# A review of nanobody substitutions against a molybdopterin synthase sulfur carrier subunit

The target is the sulfur carrier subunit of molybdopterin synthase from Actinomycetota, a small protein that delivers sulfur during molybdenum cofactor biosynthesis. The site combines an exposed β-strand, which offers backbone hydrogen bonds, with a neighboring helical surface of aliphatic side chains and arginines.

Target sequence: MGRVPVQANGISVTVRYFAAARAAAGAESETVVVVRPGTTVGELVERLAVRGSRLAEVLSRCSYLCDGIAVRDETQSLRSGDTIDVLPPFSGG

Starting nanobody (VHH) sequence: DVQLVESGGGLVQPGGSLRLSCAASGFLSPDSFLGWFRQAPGKEREFIGSITNSGDMMFYAVSEKGRFTISRDNSKNTLYLQMNSLRPEDTAVYYCAAKEKRSGRSLDYWGQGTLVTVSS

Computed backbone of the complex, before any changes:
């Protein structure tokens, strides 16, 4: 099987948006390429929020999964191939 | 003031490639967002992808299905969009944009756009 990543230091993650986050992002998902190793979930979310105030408001209330596992600490580092799910609260939000 | 000038648009056949450039002048903070948008006739402006001014992250709308790559030349203050496997549906005016927050204000800067036409 051919090697997909050719970048020495880049990692590629997928962000999936659900419910109100999907409406605010205007997309179901996006690919993020992170150049610097050690970039955290928190730093990723911070950069996504720059896109617009509506998305920023929703993101401030979301929880996150990394490959289906709850992100308890946003200082968790991203790894290539991670899928980050953006889950707004369902009720009482 | 920040000025953004796009170039590289033109006519290309389906399956072809183009590289768009956006020359930026003026000051942008490291926290600013630099990105590409496009607008096809009769449609709303669509986000394509972006890169942080520091160059540490790149964001791609999945609709391009890995066909587009954003990059930046740190020494030239130039943002690039490499477009491969072009389809007629990619026909649009492509805009470079910078977004910055300063002193509690959101500041948006837009280029005038460059036309890309994908047609046989």
């Amino acid at each position: 099987m051919g090697r997909v990543p050719v970048q020495a230091n880049g990692i590629s993650v997928t962000v999936r948006y659900f419910a109100a986050a999907r409406a605010a992002a205007g997309a179901e998902s996006e690919t993020v390429v992170v150049v610097r190793p050690g970039t955290t979930v928190g730093e990723l979310v911070e950069r996504l929020a720059v896109r617009g105030s509506r998305l920023a408001e929703v993101l401030s209330r979301c929880s996150y999964l990394c490959d289906g596992i709850a992100v308890r600490d946003e200082t968790q580092s991203l790894r290539s191939g991670d899928t980050i799910d953006v889950l707004p609260p369902f009720s009482g939000g | 003031d920040v000025q953004l000038v796009e170039s590289g648009g033109g006519l290309v056949q389906p399956g072809g490639s183009l590289r768009l450039s956006c020359a930026a002048s003026g000051f942008l903070s490291p926290d600013s967002f630099l990105g590409w948008f496009r607008q096809a006739p009769g449609k709303e402006r669509e986000f394509i992808g972006s890169i942080t001014n520091s160059g540490d992250m790149m964001f791609y709308a999945v609709s391009e299905k890995g066909r587009f790559t954003i990059s930046r030349d740190n020494s030239k203050n130039t943002l690039y969009l490499q477009m491969n496997s072009l389809r007629p549906e990619d026909t649009a005016v492509y805009y470079c944009a910078a977004k910055e927050k300063r002193s509690g204000r959101s500041l948006d800067y837009w280029g005038q756009g460059t036309l890309v036409t994908v047609s046989s």

Numbering is sequential along each chain and follows no antibody scheme. All structures and effects described here are computed predictions of the interface, not measurements.

In the starting design, binder Asp56, Met58 and Tyr60 form backbone hydrogen bonds with target Val35, Val33 and Thr31, and Asp56 also makes a salt bridge to target Arg47. Binder Met57 and Phe59 face the helix, while Phe33 meets target Val50. Each trial modifies the best design so far, called the reference, and is compared with it.

## Trial 1: M57W and F59V

Together, the CDR2 substitutions M57W and F59V are predicted to be very harmful. In the reference, binder Met57 lies against target Leu44 and Arg47, and Phe59 against target Val32 and Leu48. The variant cannot be placed reliably on the target. Tryptophan may crowd one spot while valine underfills the other, but their effects cannot be separated. Neither is kept.

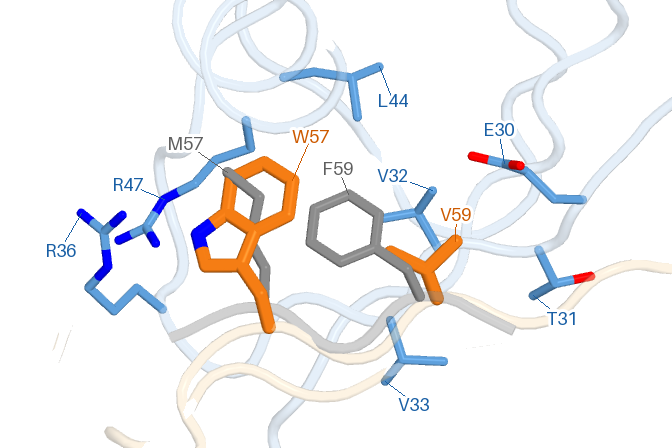
M57W and F59V near target Val32, Leu44 and Arg47, with old side chains in gray, new ones in orange and target residues in blue. Throughout, dashed lines are the polar contacts of just the one model drawn; a bond that most other predictions lack is treated as absent in the text.

## Trial 2: G55F

G55F, in CDR2, is predicted to be harmless but brings no gain, so the reference stays. Like the glycine, the phenylalanine only grazes target Val35, which suggests that its ring finds little to cover. Elsewhere, binder Val62 gains a backbone hydrogen bond with target Ser29 and binder Lys99 meets target Arg51, without net benefit.

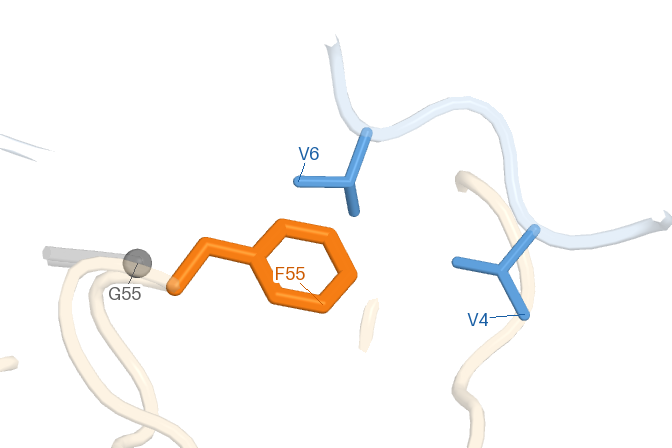
G55F, shown with target Val4 and Val6.

## Trial 3: M57N

The predicted effect of M57N is strongly negative. Binder Met57 lays a long, flexible, nonpolar chain against target Leu44 and Arg47, and with asparagine no dependable binding arrangement emerges. A short polar amide probably cannot fill that space and is costly to remove from water. Met57 is retained.

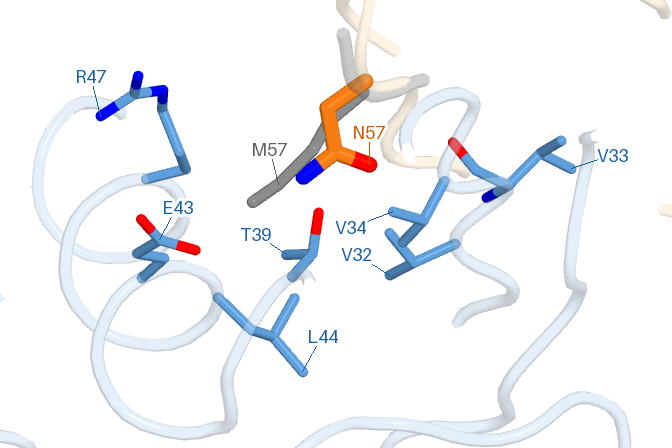
M57N laid onto the reference pose, near target Val34, Leu44 and Arg47.

## Trial 4: G55I

G55I is predicted to be harmful and is set aside. Binder position 55 still makes only marginal contact with target Val35, but the nanobody shifts, and its Tyr60 trades side-chain contact with target Val33 for target Val4. Since the larger phenylalanine is tolerated, bulk alone is an unlikely cause. The β-branch of isoleucine may suit this CDR2 backbone poorly.

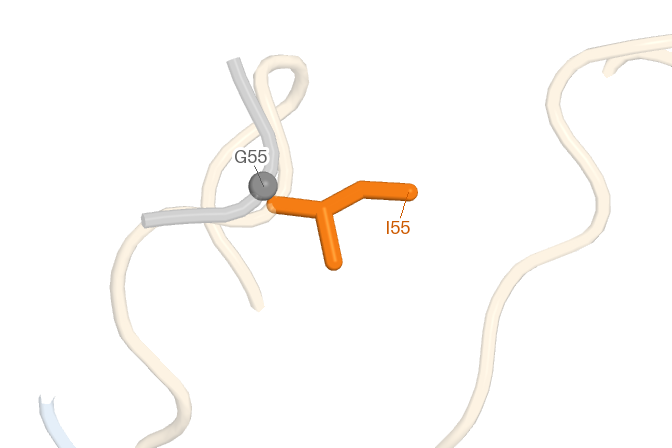
A close view of G55I on the binder.

## Trial 5: F33L

The CDR1 substitution F33L is predicted to be helpful, and this variant becomes the reference. Binder Phe33 rests on target Val50, whereas leucine reaches both Val50 and Arg51. Binder Lys99 also settles against target Arg51. A smaller, nonplanar hydrophobic group may fit this part of the helix more closely than a rigid ring does.

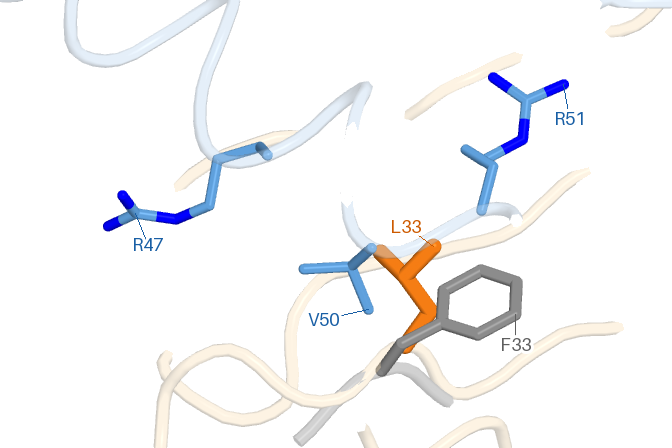
F33L beside target Arg47, Val50 and Arg51.

## Trial 6: S106Y

S106Y, in CDR3, has a strongly positive predicted effect and is carried forward alongside F33L. Serine hardly reaches target Val50, Gly52 and Ser53, while tyrosine lies against all of them. Because glycine has no side chain, the target backbone is accessible here, and a broad, flat ring is plausibly a good way to cover it.

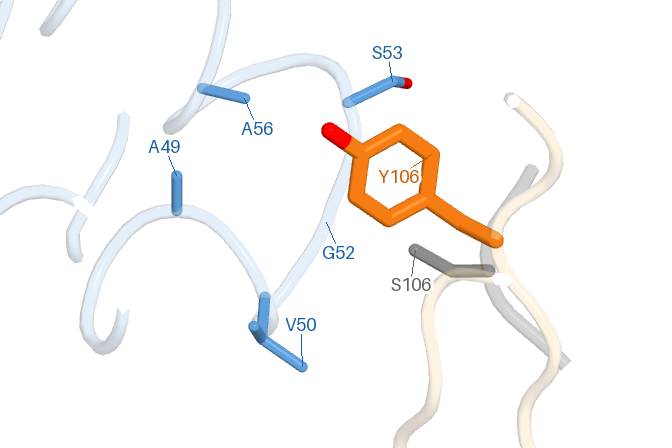
S106Y with target Val50, Gly52, Ser53 and Ala56.

## Trial 7: L33F and M58L

Pairing L33F with M58L is predicted to be very harmful, and the reference is unchanged. The restored binder Phe33 touches target Arg47 and Val50 but gives up Arg51. In CDR2, Leu58 preserves both the backbone hydrogen bond and the side-chain contact that methionine makes with target Val33. Trial 5 suggests that the reversion accounts for some of the loss, while the share due to M58L is unresolved.

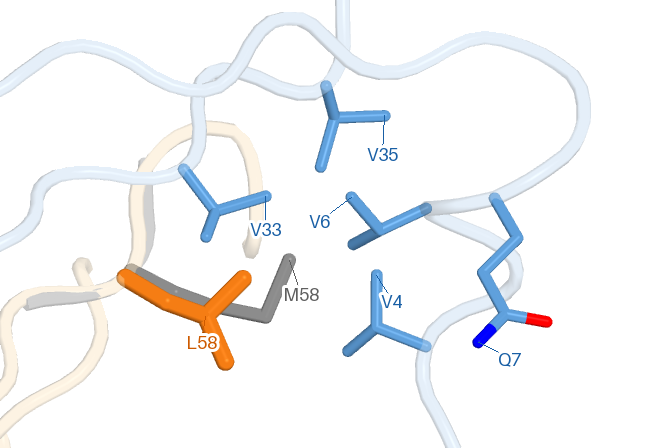
M58L near target Val4, Val33 and Val35.

## Trial 8: F59Y

For F59Y the predicted effect is negative, so binder Phe59 stays. Both rings sit against target Val32 and Leu48, and the contacts alone do not explain the difference. One possibility is that the added hydroxyl enters a largely nonpolar space between strand and helix, where it sheds water without finding a hydrogen-bond partner.

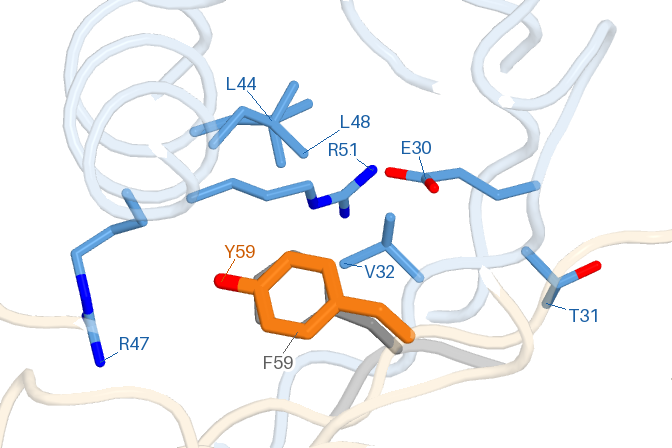
F59Y among target Val32, Leu44, Leu48 and Arg51.

## Trial 9: F59W and Y106V

F59W with Y106V is predicted to be very harmful, and both are dropped. Binder Trp59 keeps the contacts with target Val32 and Leu48 and extends to Arg47. Binder Val106 has no lasting contact, leaving the tyrosine's patch on target Val50, Gly52 and Ser53 uncovered. That loss is a likely contributor, although crowding by the larger indole cannot be excluded.

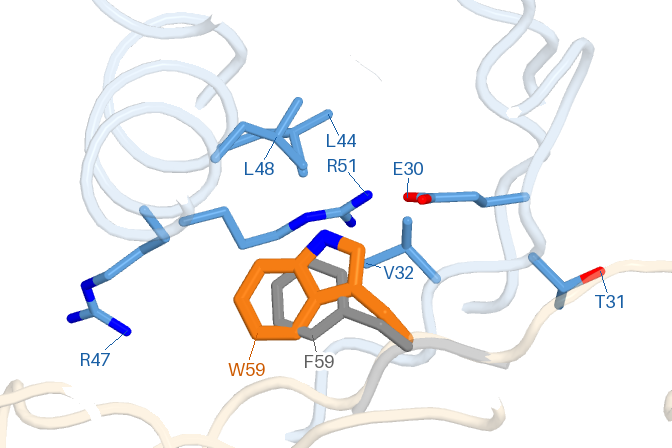
F59W beside target Val32, Arg47 and Leu48.

## Trial 10: L33V and M57L

The combined predicted effect of L33V and M57L is strongly negative. The shorter binder Val33 holds target Val50 but no longer reaches Arg51. Binder Leu57 stays on target Arg47 while exchanging Leu44 for Val34. Both substitutions preserve hydrophobic character, so length and shape seem to matter at one or both positions. The reference keeps Leu33 and Met57.

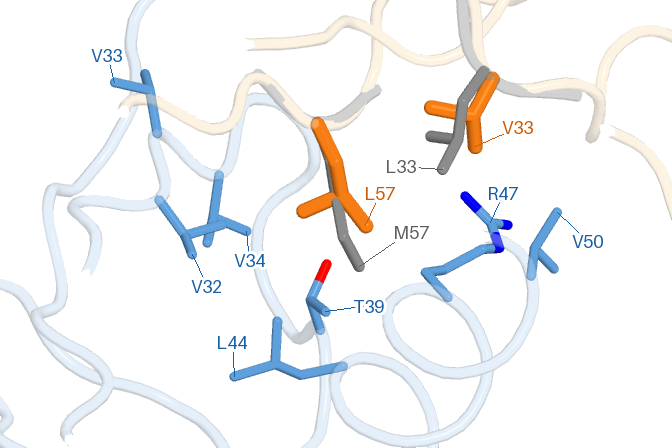
L33V and M57L with target Val34, Leu44, Arg47 and Val50.

## Trial 11: M58I and Y106I

Introduced together, M58I and Y106I are predicted to be harmful and are not adopted. Binder Ile58 maintains the backbone hydrogen bond to target Val33 but loses the side-chain contact with it. Binder Ile106 touches target Val50, Gly52 and Ser53, as tyrosine does. Looser contact along the strand, removal of the ring, or both could be responsible.

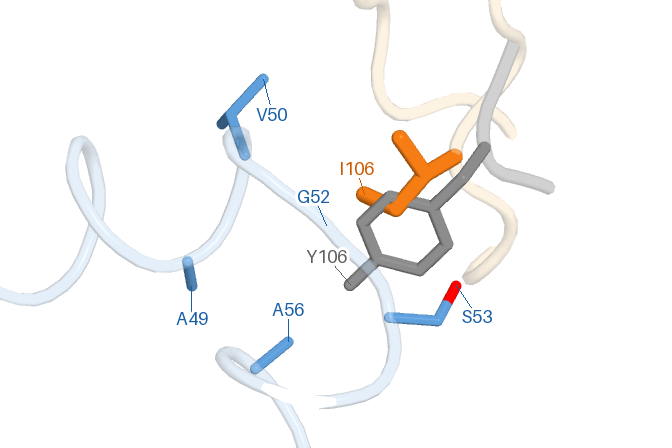
Y106I near target Val50, Gly52 and Ser53.

## Trial 12: S32D and T52N

S32D in CDR1 and T52N in CDR2 are jointly predicted to be very harmful, leaving the reference in place. Before and after, binder position 32 only brushes target Val50, and binder position 52 only brushes target Arg47. Binder Tyr106 even gains a hydrogen bond to the backbone of target Ala49. These contacts do not account for the loss, which may instead involve loop shape or the cost of partly burying polar groups.

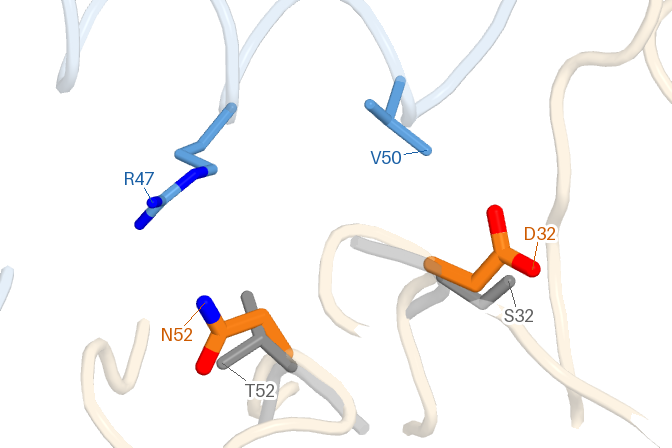
S32D and T52N with target Arg47 and Val50.

## Trial 13: Y106L

Y106L has a negative predicted effect. Leucine at this CDR3 position remains against target Gly52 and Ser53 but lets go of Val50. It appears to span less of the patch than the ring, so being hydrophobic is probably not enough. Binder Tyr106 is kept.

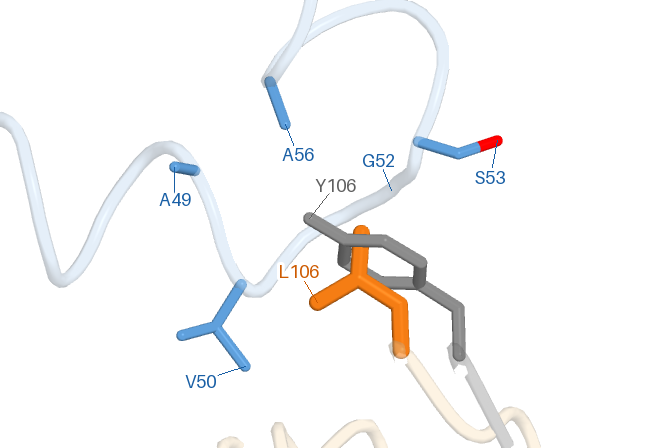
Y106L beside target Val50, Gly52 and Ser53.

## Trial 14: Y106I

On its own, Y106I is predicted to be harmful, and the reference holds. Isoleucine retains tyrosine's contacts with target Val50, Gly52 and Ser53, so the difference presumably lies in how fully a branched chain covers them compared with a flat ring. This substitution could be enough to explain trial 11, which leaves the effect of M58I uncertain.

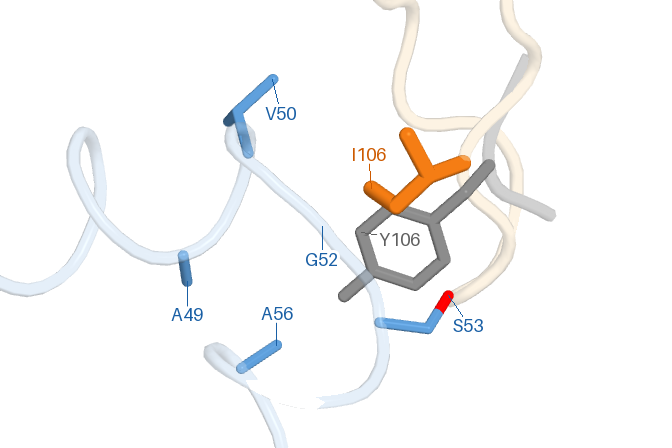
Y106I with target Ala49, Val50, Gly52, Ser53 and Ala56.

## Trial 15: E100M and K101V

The CDR3 pair E100M and K101V is predicted to be helpful, and both enter the reference. Binder Val101 makes firm contact with target Val50, which the lysine only skims. Binder position 100 stays at the fringe of that same valine. Replacing charged side chains with nonpolar ones plausibly suits this hydrophobic spot, even though binder Asp31 loses a salt bridge to target Arg47. The new contact points toward K101V, but neither substitution is tested alone.

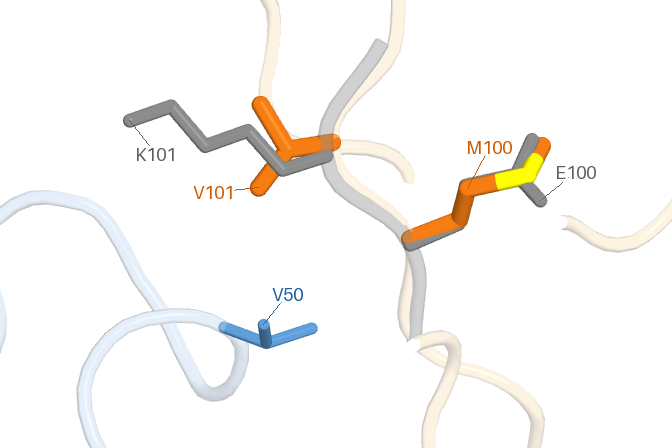
E100M and K101V next to target Val50.

## Trial 16: Y106T

The predicted effect of Y106T is strongly negative, so it is not carried forward. In the current reference, binder Tyr106 covers target Val50, Gly52, Ser53 and also Ala56. Threonine makes no consistent contact with the target. Like serine and valine at this position, it seems too short to bridge the gap.

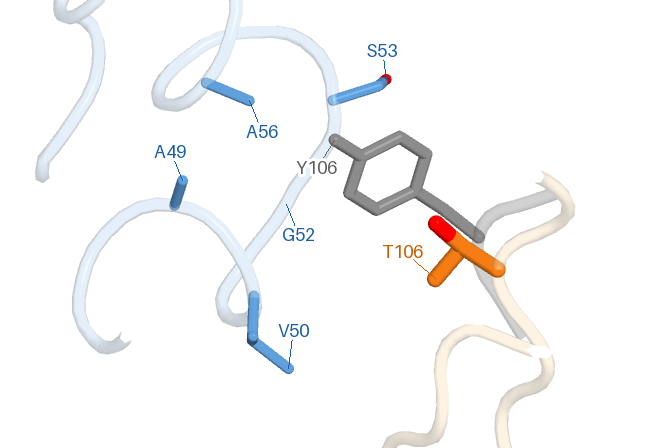
Y106T near target Val50, Gly52, Ser53 and Ala56.

## Trial 17: K99A

K99A, in CDR3, is predicted to be harmful, and the lysine stays. Alanine still touches target Arg51, but contacts change elsewhere. Binder Asp31 and Phe47 gain contact with target Arg47 and Arg51, respectively, while binder Met57, Tyr60 and Tyr106 lose their respective contacts with target Glu43, Val33 and Val50. The long lysine chain may therefore help set how the whole nanobody sits on the helix.

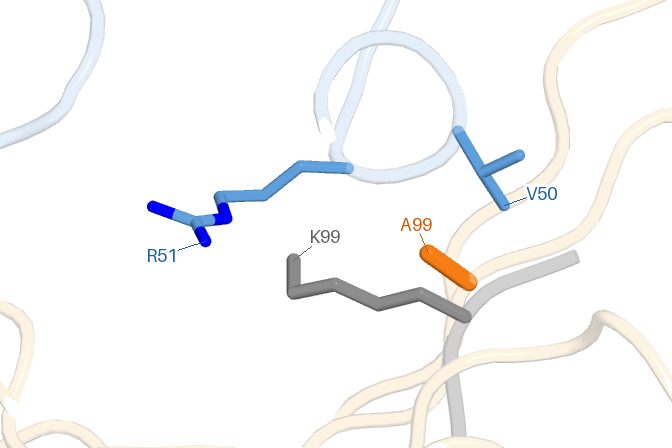
K99A beside target Val50 and Arg51.

## Trial 18: D31E

The predicted effect of D31E is neutral, and the reference keeps Asp31. Either acidic side chain in this CDR1 position lies at the margin of target Arg47 and Val50, and the longer glutamate does not restore the earlier salt bridge. Binder Tyr60 loses its contact with target Val33 at no evident cost.

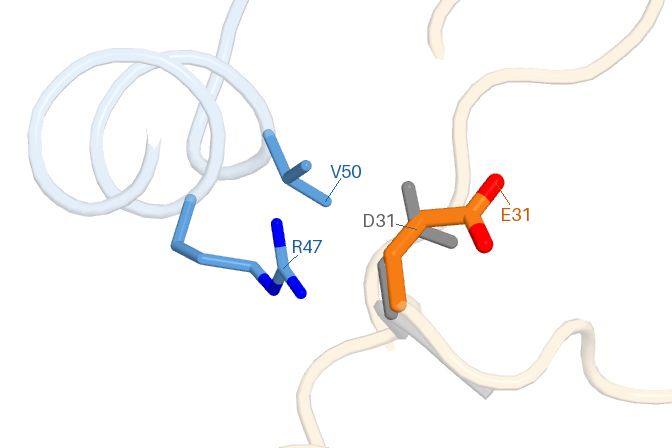
D31E with target Arg47 and Val50.

## The resulting design

The best design overall is the reference from trial 15, which carries F33L, E100M, K101V and S106Y. It is predicted to be far better than the starting nanobody, and its interface is modelled with confidence.

Final sequence: DVQLVESGGGLVQPGGSLRLSCAASGFLSPDSLLGWFRQAPGKEREFIGSITNSGDMMFYAVSEKGRFTISRDNSKNTLYLQMNSLRPEDTAVYYCAAKMVRSGRYLDYWGQGTLVTVSS

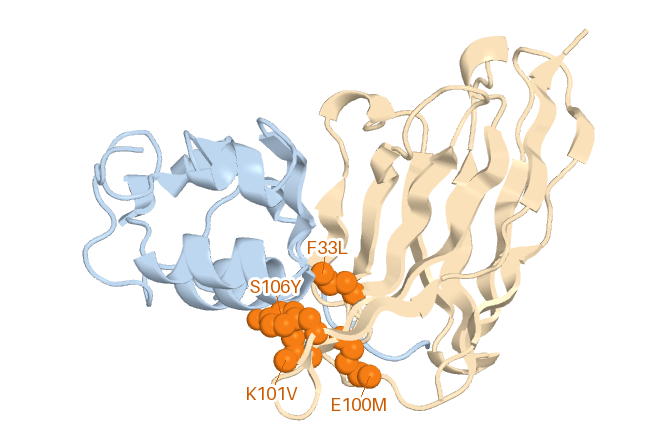
The whole final complex, with the target in pale blue, the binder in pale orange and the side chains that differ from the start as orange spheres.

## What this target wants from a binder

The predictions favor a binder that pairs with the target's strand and covers the adjacent helix with closely fitting, mostly nonpolar side chains. Binder Asp56, Met58 and Tyr60 supply the backbone hydrogen bonds, and Asp56 adds the salt bridge to target Arg47. Between strand and helix, the preferred binder residues are a flexible methionine at 57, against target Glu43, Leu44 and Arg47, and a phenylalanine at 59, against target Val32 and Leu48.

Around target Val50 and Arg51, the predictions favor binder Leu33, the long Lys99 and the nonpolar pair Met100 and Val101. Binder position 106 does best with tyrosine, whose ring spans target Val50, Gly52, Ser53 and Ala56 and gives the largest predicted gain.

The predictions argue against short side chains at binder position 106, and even leucine and isoleucine do less well there than tyrosine. They also disfavor asparagine at 57, tyrosine at 59, isoleucine at 55 and alanine at 99. The pairs M57W with F59V, L33V with M57L, and S32D with T52N fare very poorly, though the blame within each is unresolved. At the edge of the interface, G55F and D31E are tolerated but offer no predicted benefit.